# Side-chain chemistry of a minibinder against a Vibrio helix-turn-helix protein

A helical surface that mixes nonpolar and charged side chains sets a binder two chemical tasks: to cover the nonpolar groups closely, and to leave nearby charges with either a partner or access to water. The site studied here, on a helix-turn-helix protein from Vibrio, was a surface of this kind.

Target sequence: MTKKELHIYLMKEIMNTFSLIPKKAKQKEIAKILGISQPRVSELSRPEEFHYKFSIDKLLSLMEILNLQTSMKVLKGNSRKEVRKQIEELRGE

Starting binder, 86 residues: QEEEEREVERFVRRIANNKSYDALKALLTELLRTLKRLVAELNDASDEEEEELIEEIIEDLVLIRAIRRILQEKGDDEDDDFFFAQ

In silico complex, binder last:
Amino acid sequence: MTKKELHIYLMKEIMNTFSLIPKKAKQKEIAKILGISQPRVSELSRPEEFHYKFSIDKLLSLMEILNLQTSMKVLKGNSRKEVRKQIEELRGE
Amino acid sequence: QEEEEREVERFVRRIANNKSYDALKALLTELLRTLKRLVAELNDASDEEEEELIEEIIEDLVLIRAIRRILQEKGDDEDDDFFFAQ
Repeated sequence: MTKKELHIYLMKEIMNTFSLIPKKAKQKEIAKILGISQPRVSELSRPEEFHYKFSIDKLLSLMEILNLQTSMKVLKGNSRKEVRKQIEELRGE
Repeated sequence: QEEEEREVERFVRRIANNKSYDALKALLTELLRTLKRLVAELNDASDEEEEELIEEIIEDLVLIRAIRRILQEKGDDEDDDFFFAQ
């Protein structure tokens, strides 16, 4: 597997996470969750065409946001607050 | 490849039945830390090192996906707000 194929794999993994929820998320909603613009989400959805616009480091930061969001489903209290702050930092909030 | 990824997911589900949510969260955090290290190594890797590093990265990503799916299923069935909650 090449670096290009890894970029494509990561972009697909990010977008596929949203297909796991019953309600199909619109690109505008995905953008808010990831902390990026809607045109950037559109580029994520076309990895064969736009893989060169995302560094692997950037893709991993987006994955970290998604993993922290998933973890929040099972967290409460101070642990939930701590994870929410981490998400805000990754989004640049 | 899809069939292999399903086999990994079935394996992780068997192990996860014996683990708490805190253990799964800790494993997910550790895998993410390992991924960040592997990517830093990948940026300076030779062509020979590159292929091995990418395979390690993919293996971790498959594990992360399996764990994430398990955590998502054990959350709330009202998943309309799962990713959109404040």

All structures and outcomes below were computed, and none was measured. The binder met the target mainly through its second and third helices and a C-terminal tail. Each design carried one mutation in the binder and was compared with the running best, initially the starting sequence.

## Helix 3 and the tail

The first design introduced R69P in helix 3, where the arginine only grazed target Leu20. It ranked lower, and the complex could not be modelled with confidence. With so little contact to lose, the likely cause was the backbone: proline lacks the amide hydrogen that a helix needs.

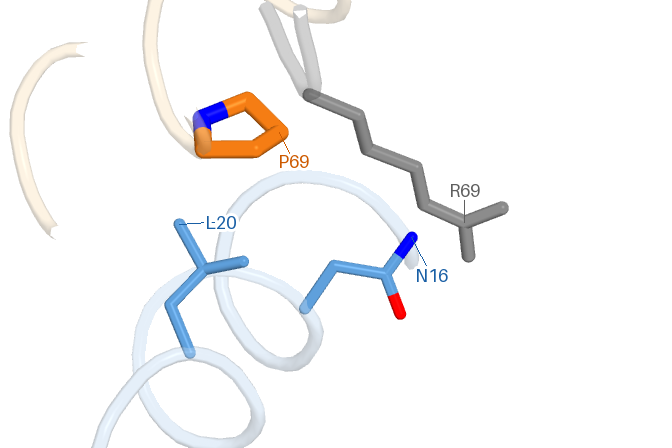
R69P near target Asn16 and Leu20, with the old side chain in gray, the new one in orange and target residues in blue. Each close-up shows one of several predicted models, with close polar atoms joined by dashes; a bond that most other predictions lack is treated as absent in the text.

In the tail, F82L replaced a ring that lay against target Thr70 and Lys73. The mutation was predicted to be tolerated but brought no gain, and was set aside. Leucine kept only Lys73, while binder Phe84 reached target Ile21, perhaps offsetting the loss.

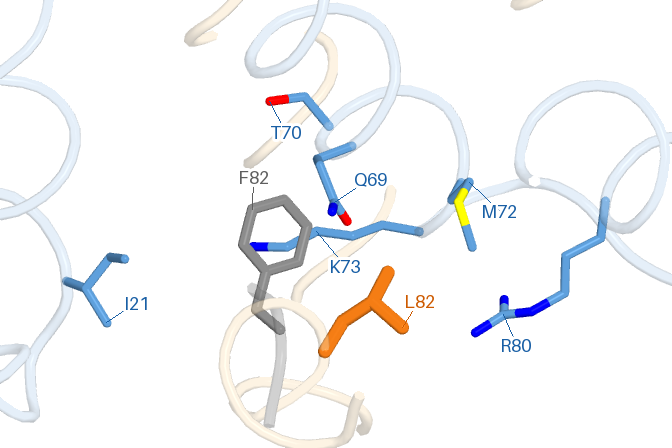
F82L with target Ile21, Thr70 and Lys73.

I58L rearranged the branching of a helix 3 side chain that touched target Met1, Leu6 and Tyr9. This design ranked about level with the running best and was not retained. Leucine held Met1 and Tyr9, suggesting that the contact with Leu6 was dispensable here.

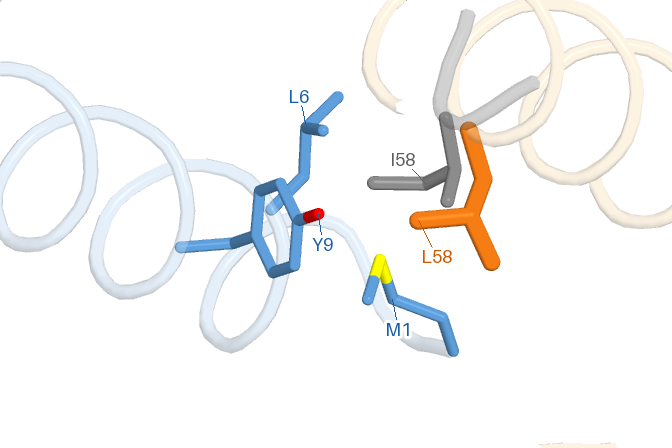
I58L with target Met1, Leu6 and Tyr9.

## The patch around target Lys3 and Ile56

Binder Val39, in helix 2, rested on target Ile56 and Leu60. Its mutation to proline, V39P, scored below the running best and left the binder's placement uncertain. Proline probably distorted the helix that presented this nonpolar face.

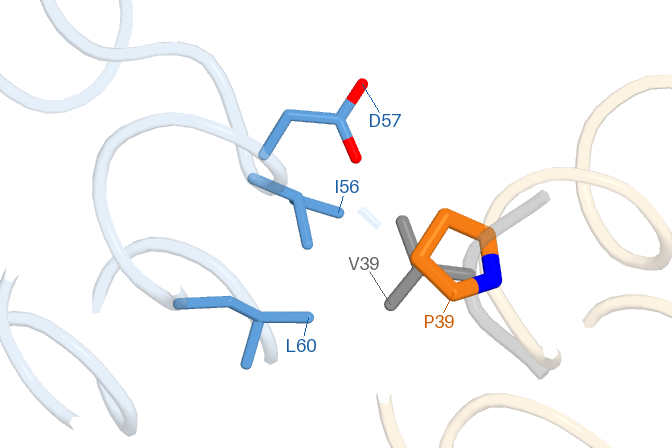
V39P, laid onto the earlier design's pose, with target Ile56, Asp57 and Leu60.

E50R reversed the charge of a glutamate that lay along target Lys3 and formed a salt bridge with it. The change was predicted to be damaging, and no reliable complex emerged. Arginine would have turned an attraction into a repulsion between positive groups.

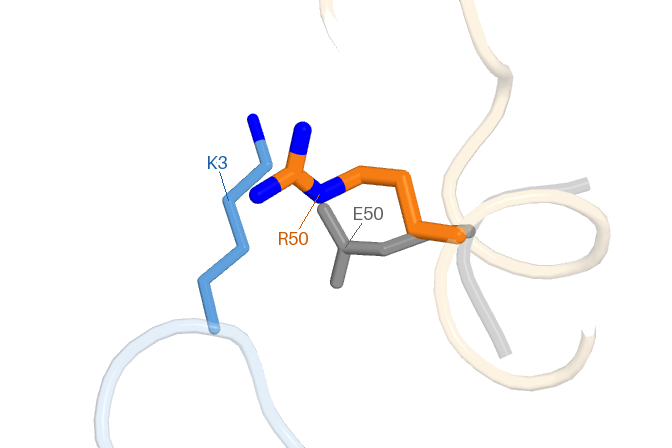
E50R, laid onto the earlier design's pose, with target Lys3.

One helical turn further on, I54Q altered a side chain nestled among target Met1, Thr2, Lys3 and Leu6. The design ranked lower, with no dependable binding geometry. A polar amide was probably ill suited to this site, since shedding its water is costly without hydrogen-bond partners.

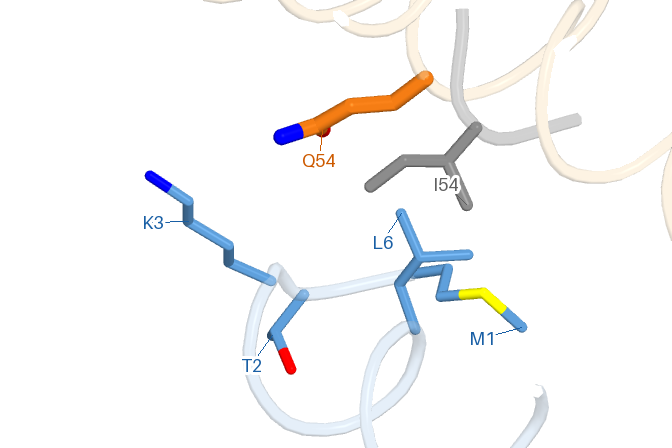
I54Q with target Met1, Thr2, Lys3 and Leu6.

## Helix 3 opposite target Tyr9 and Glu13

R65Y exchanged an arginine that leaned on target Glu13 and paired with its charge. It scored below the running best, and its docking was uncertain. Tyrosine can donate a hydrogen bond, but it presumably could not replace the salt bridge.

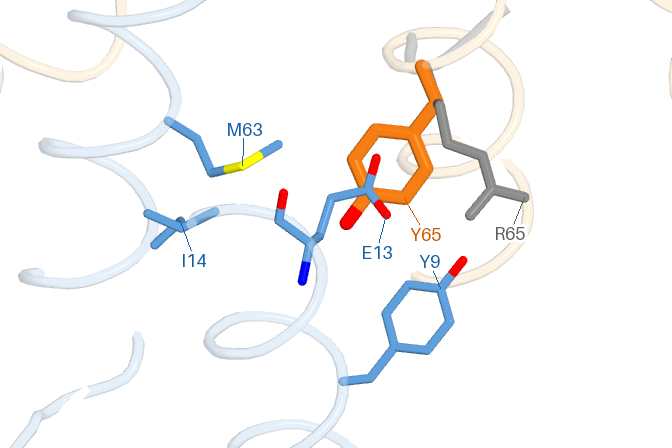
R65Y, laid onto the earlier design's pose, with target Tyr9, Glu13 and Met63.

L61V shortened a side chain that sat against target Tyr9, Leu10 and Met63. This design ranked far higher and became the running best. Valine touched Tyr9, Glu13 and Met63, and binder Glu5 gained a hydrogen bond to target Tyr9. The smaller residue may have let the helices settle together more comfortably, although the contacts alone did not explain so large a gain.

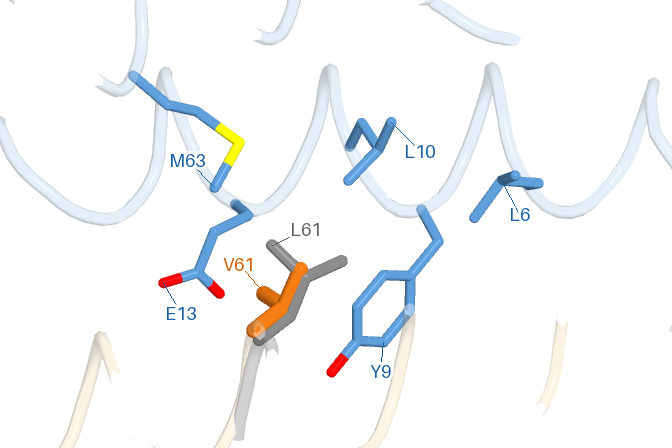
L61V with target Tyr9, Leu10, Glu13 and Met63.

In that background, binder Arg68 formed a salt bridge with target Glu13, hydrogen-bonded to Thr17 and Asn67, and lay against Thr17 and Thr70. R68F was predicted to be severely damaging, and gave no trustworthy model of the complex. A phenyl ring offers neither charge nor hydrogen-bond donors, so it probably left this polar cluster unsatisfied.

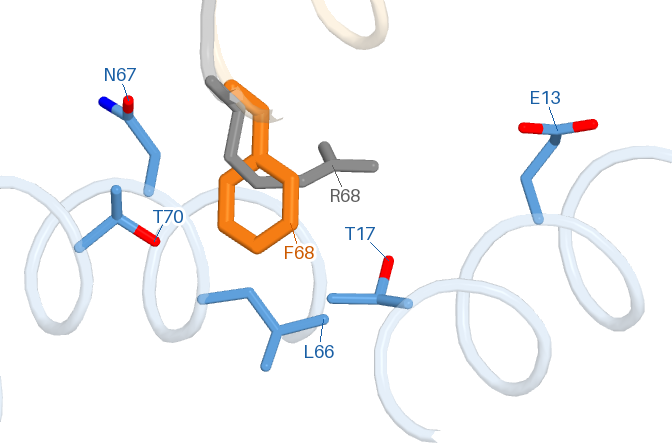
R68F with target Glu13, Thr17, Asn67 and Thr70.

## The end of helix 3 and the adjoining loop

Q72M replaced a glutamine that only brushed target Thr70 and Lys73. The ranking hardly moved, and the mutation was not kept. Methionine reached target Leu20, while binder Lys25 met target Ser71 and binder Leu71 met target Thr70, yet these added contacts brought no evident benefit.

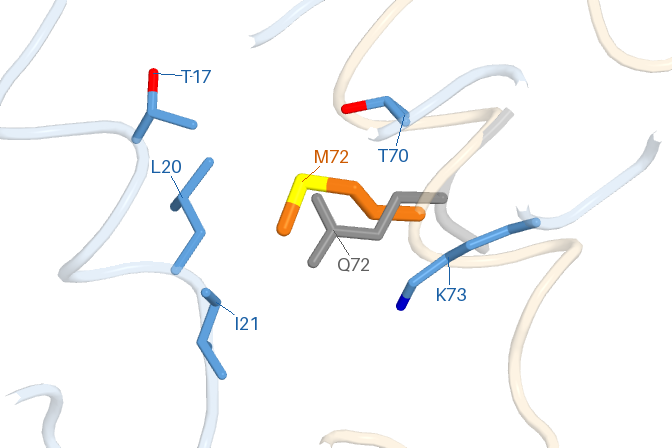
Q72M with target Leu20, Thr70 and Lys73.

D80R reversed the charge of a loop residue that had no persistent contact with the target. It was predicted to be tolerated, leaving the running best unchanged. Arginine merely skimmed target Pro22, consistent with a position exposed mostly to water.

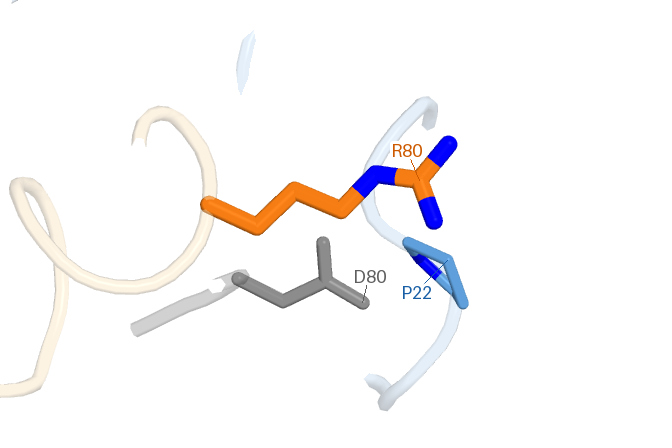
D80R near target Pro22.

## The face of helix 2

L32F enlarged a side chain that, in the running best, made only light contact with target Glu64 and Asn67. The design scored higher and was carried forward. The ring lay against target Met63, Glu64 and Asn67, probably filling space that leucine had left open. Binder Arg68 traded its hydrogen bond to Asn67 for a packing contact, and binder Leu28 lost touch with the same residue.

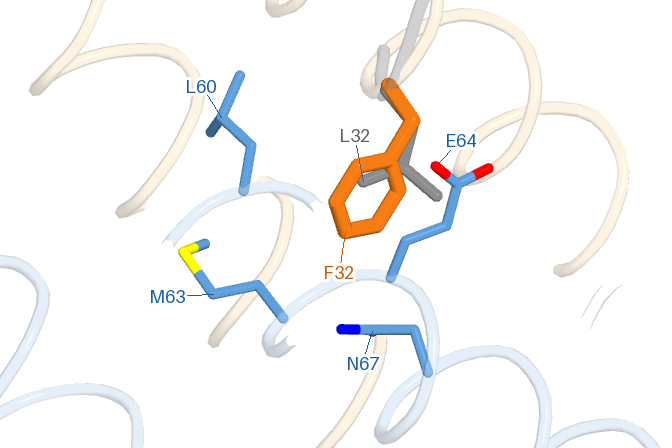
L32F with target Met63, Glu64 and Asn67.

Y21F removed the hydroxyl from a ring resting on target Val74. It ranked alongside the running best and was not adopted. The Val74 contact survived, suggesting that the hydroxyl added little, although binder Phe84 slipped away from target Ile33.

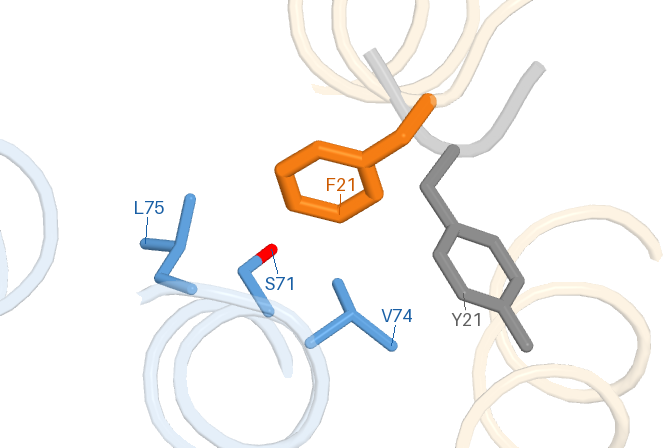
Y21F with target Ser71, Val74 and Leu75.

L35V trimmed the side chain covering target Leu60. This was predicted to be advantageous, and the design became the running best. Valine still touched Leu60, and further along the helix binder Asp22 and Lys25 gained hydrogen bonds to target Ser79 and Gln86, respectively. A small adjustment in how the helix lay could account for these distant effects.

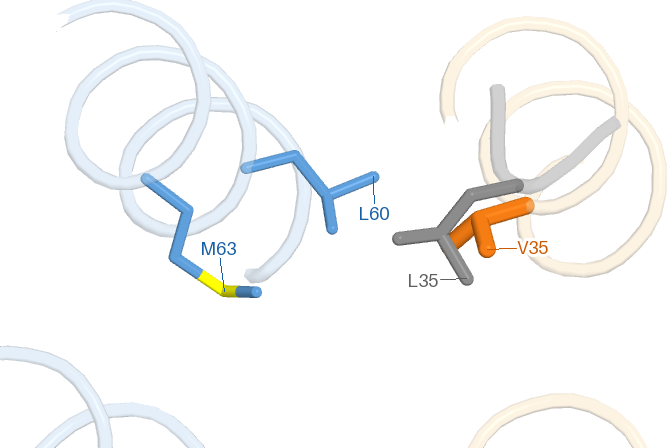
L35V with target Leu60 and Met63.

## Contacts near target Thr70 and Ile21

Binder Leu71, in helix 3, lay just within reach of target Thr70, Ser71 and Val74. With L71R, the design scored far below the running best. Arginine made only glancing contact with target Asn67 and Thr70, and the binder shifted. Its Tyr21, Asp22 and Lys25 lost their respective contacts with target Val74, Ser79 and Leu75, suggesting that the long, charged side chain could not be accommodated without displacing helix 2.

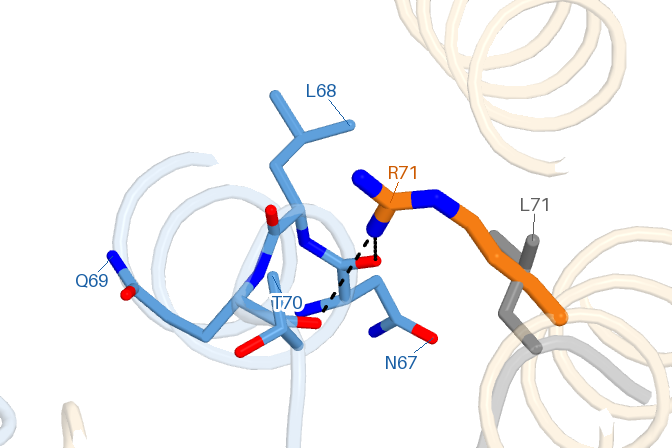
L71R with target Asn67, Leu68, Gln69 and Thr70, the old binder laid onto the new pose.

F84V removed a tail ring that touched target Ile21, Ala25 and Ile33. The mutation was predicted to be tolerated, without improvement, and was not retained. Valine made no lasting contact, but binder Phe82 found target Phe18, so the tail may have compensated by rearranging.

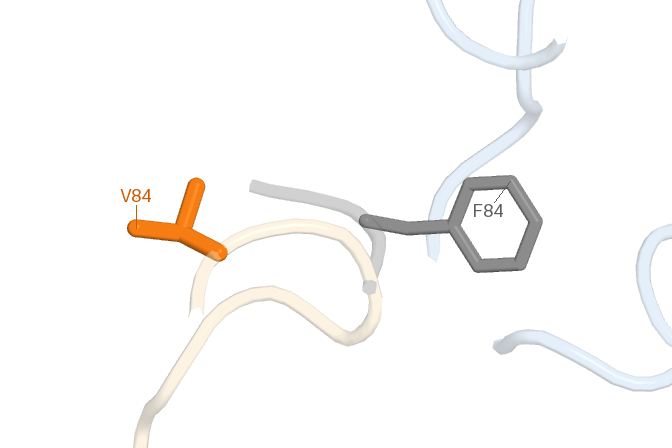
F84V, with the old binder laid onto the new pose and no target residue close enough to be drawn.

## What the target asks of a binder

The best design combined L61V, L32F and L35V. It ranked far higher than the starting binder, and its interface was predicted with confidence.

Final sequence: QEEEEREVERFVRRIANNKSYDALKALLTELFRTVKRLVAELNDASDEEEEELIEEIIEDVVLIRAIRRILQEKGDDEDDDFFFAQ

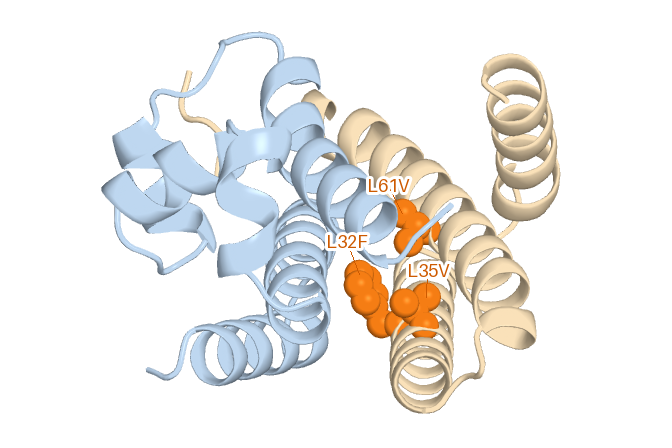
The final complex, with the target in pale blue, the binder in pale orange and side chains that differ from the start as orange spheres.

The predictions favored a nonpolar core with carefully sized side chains. On the binder, this meant compact valines at position 61, facing target Tyr9, Leu10 and Met63, and at position 35, facing Leu60. It also meant a larger ring at 32, across target Met63, Glu64 and Asn67, and a hydrophobic residue at 54, beside the target's N-terminus.

Around that core, they favored keeping binder Glu50 opposite target Lys3, Arg65 opposite Glu13, and Arg68 among Thr17, Asn67 and Thr70. Binder positions 21, 58, 72, 80, 82 and 84 each accepted the single substitution tried, without gain. The changes the predictions disfavored were proline within the helices, charge reversal at 50, glutamine at 54, aromatic replacements at 65 or 68, and arginine at 71, where even a lightly contacting residue appeared to govern how the binder sat.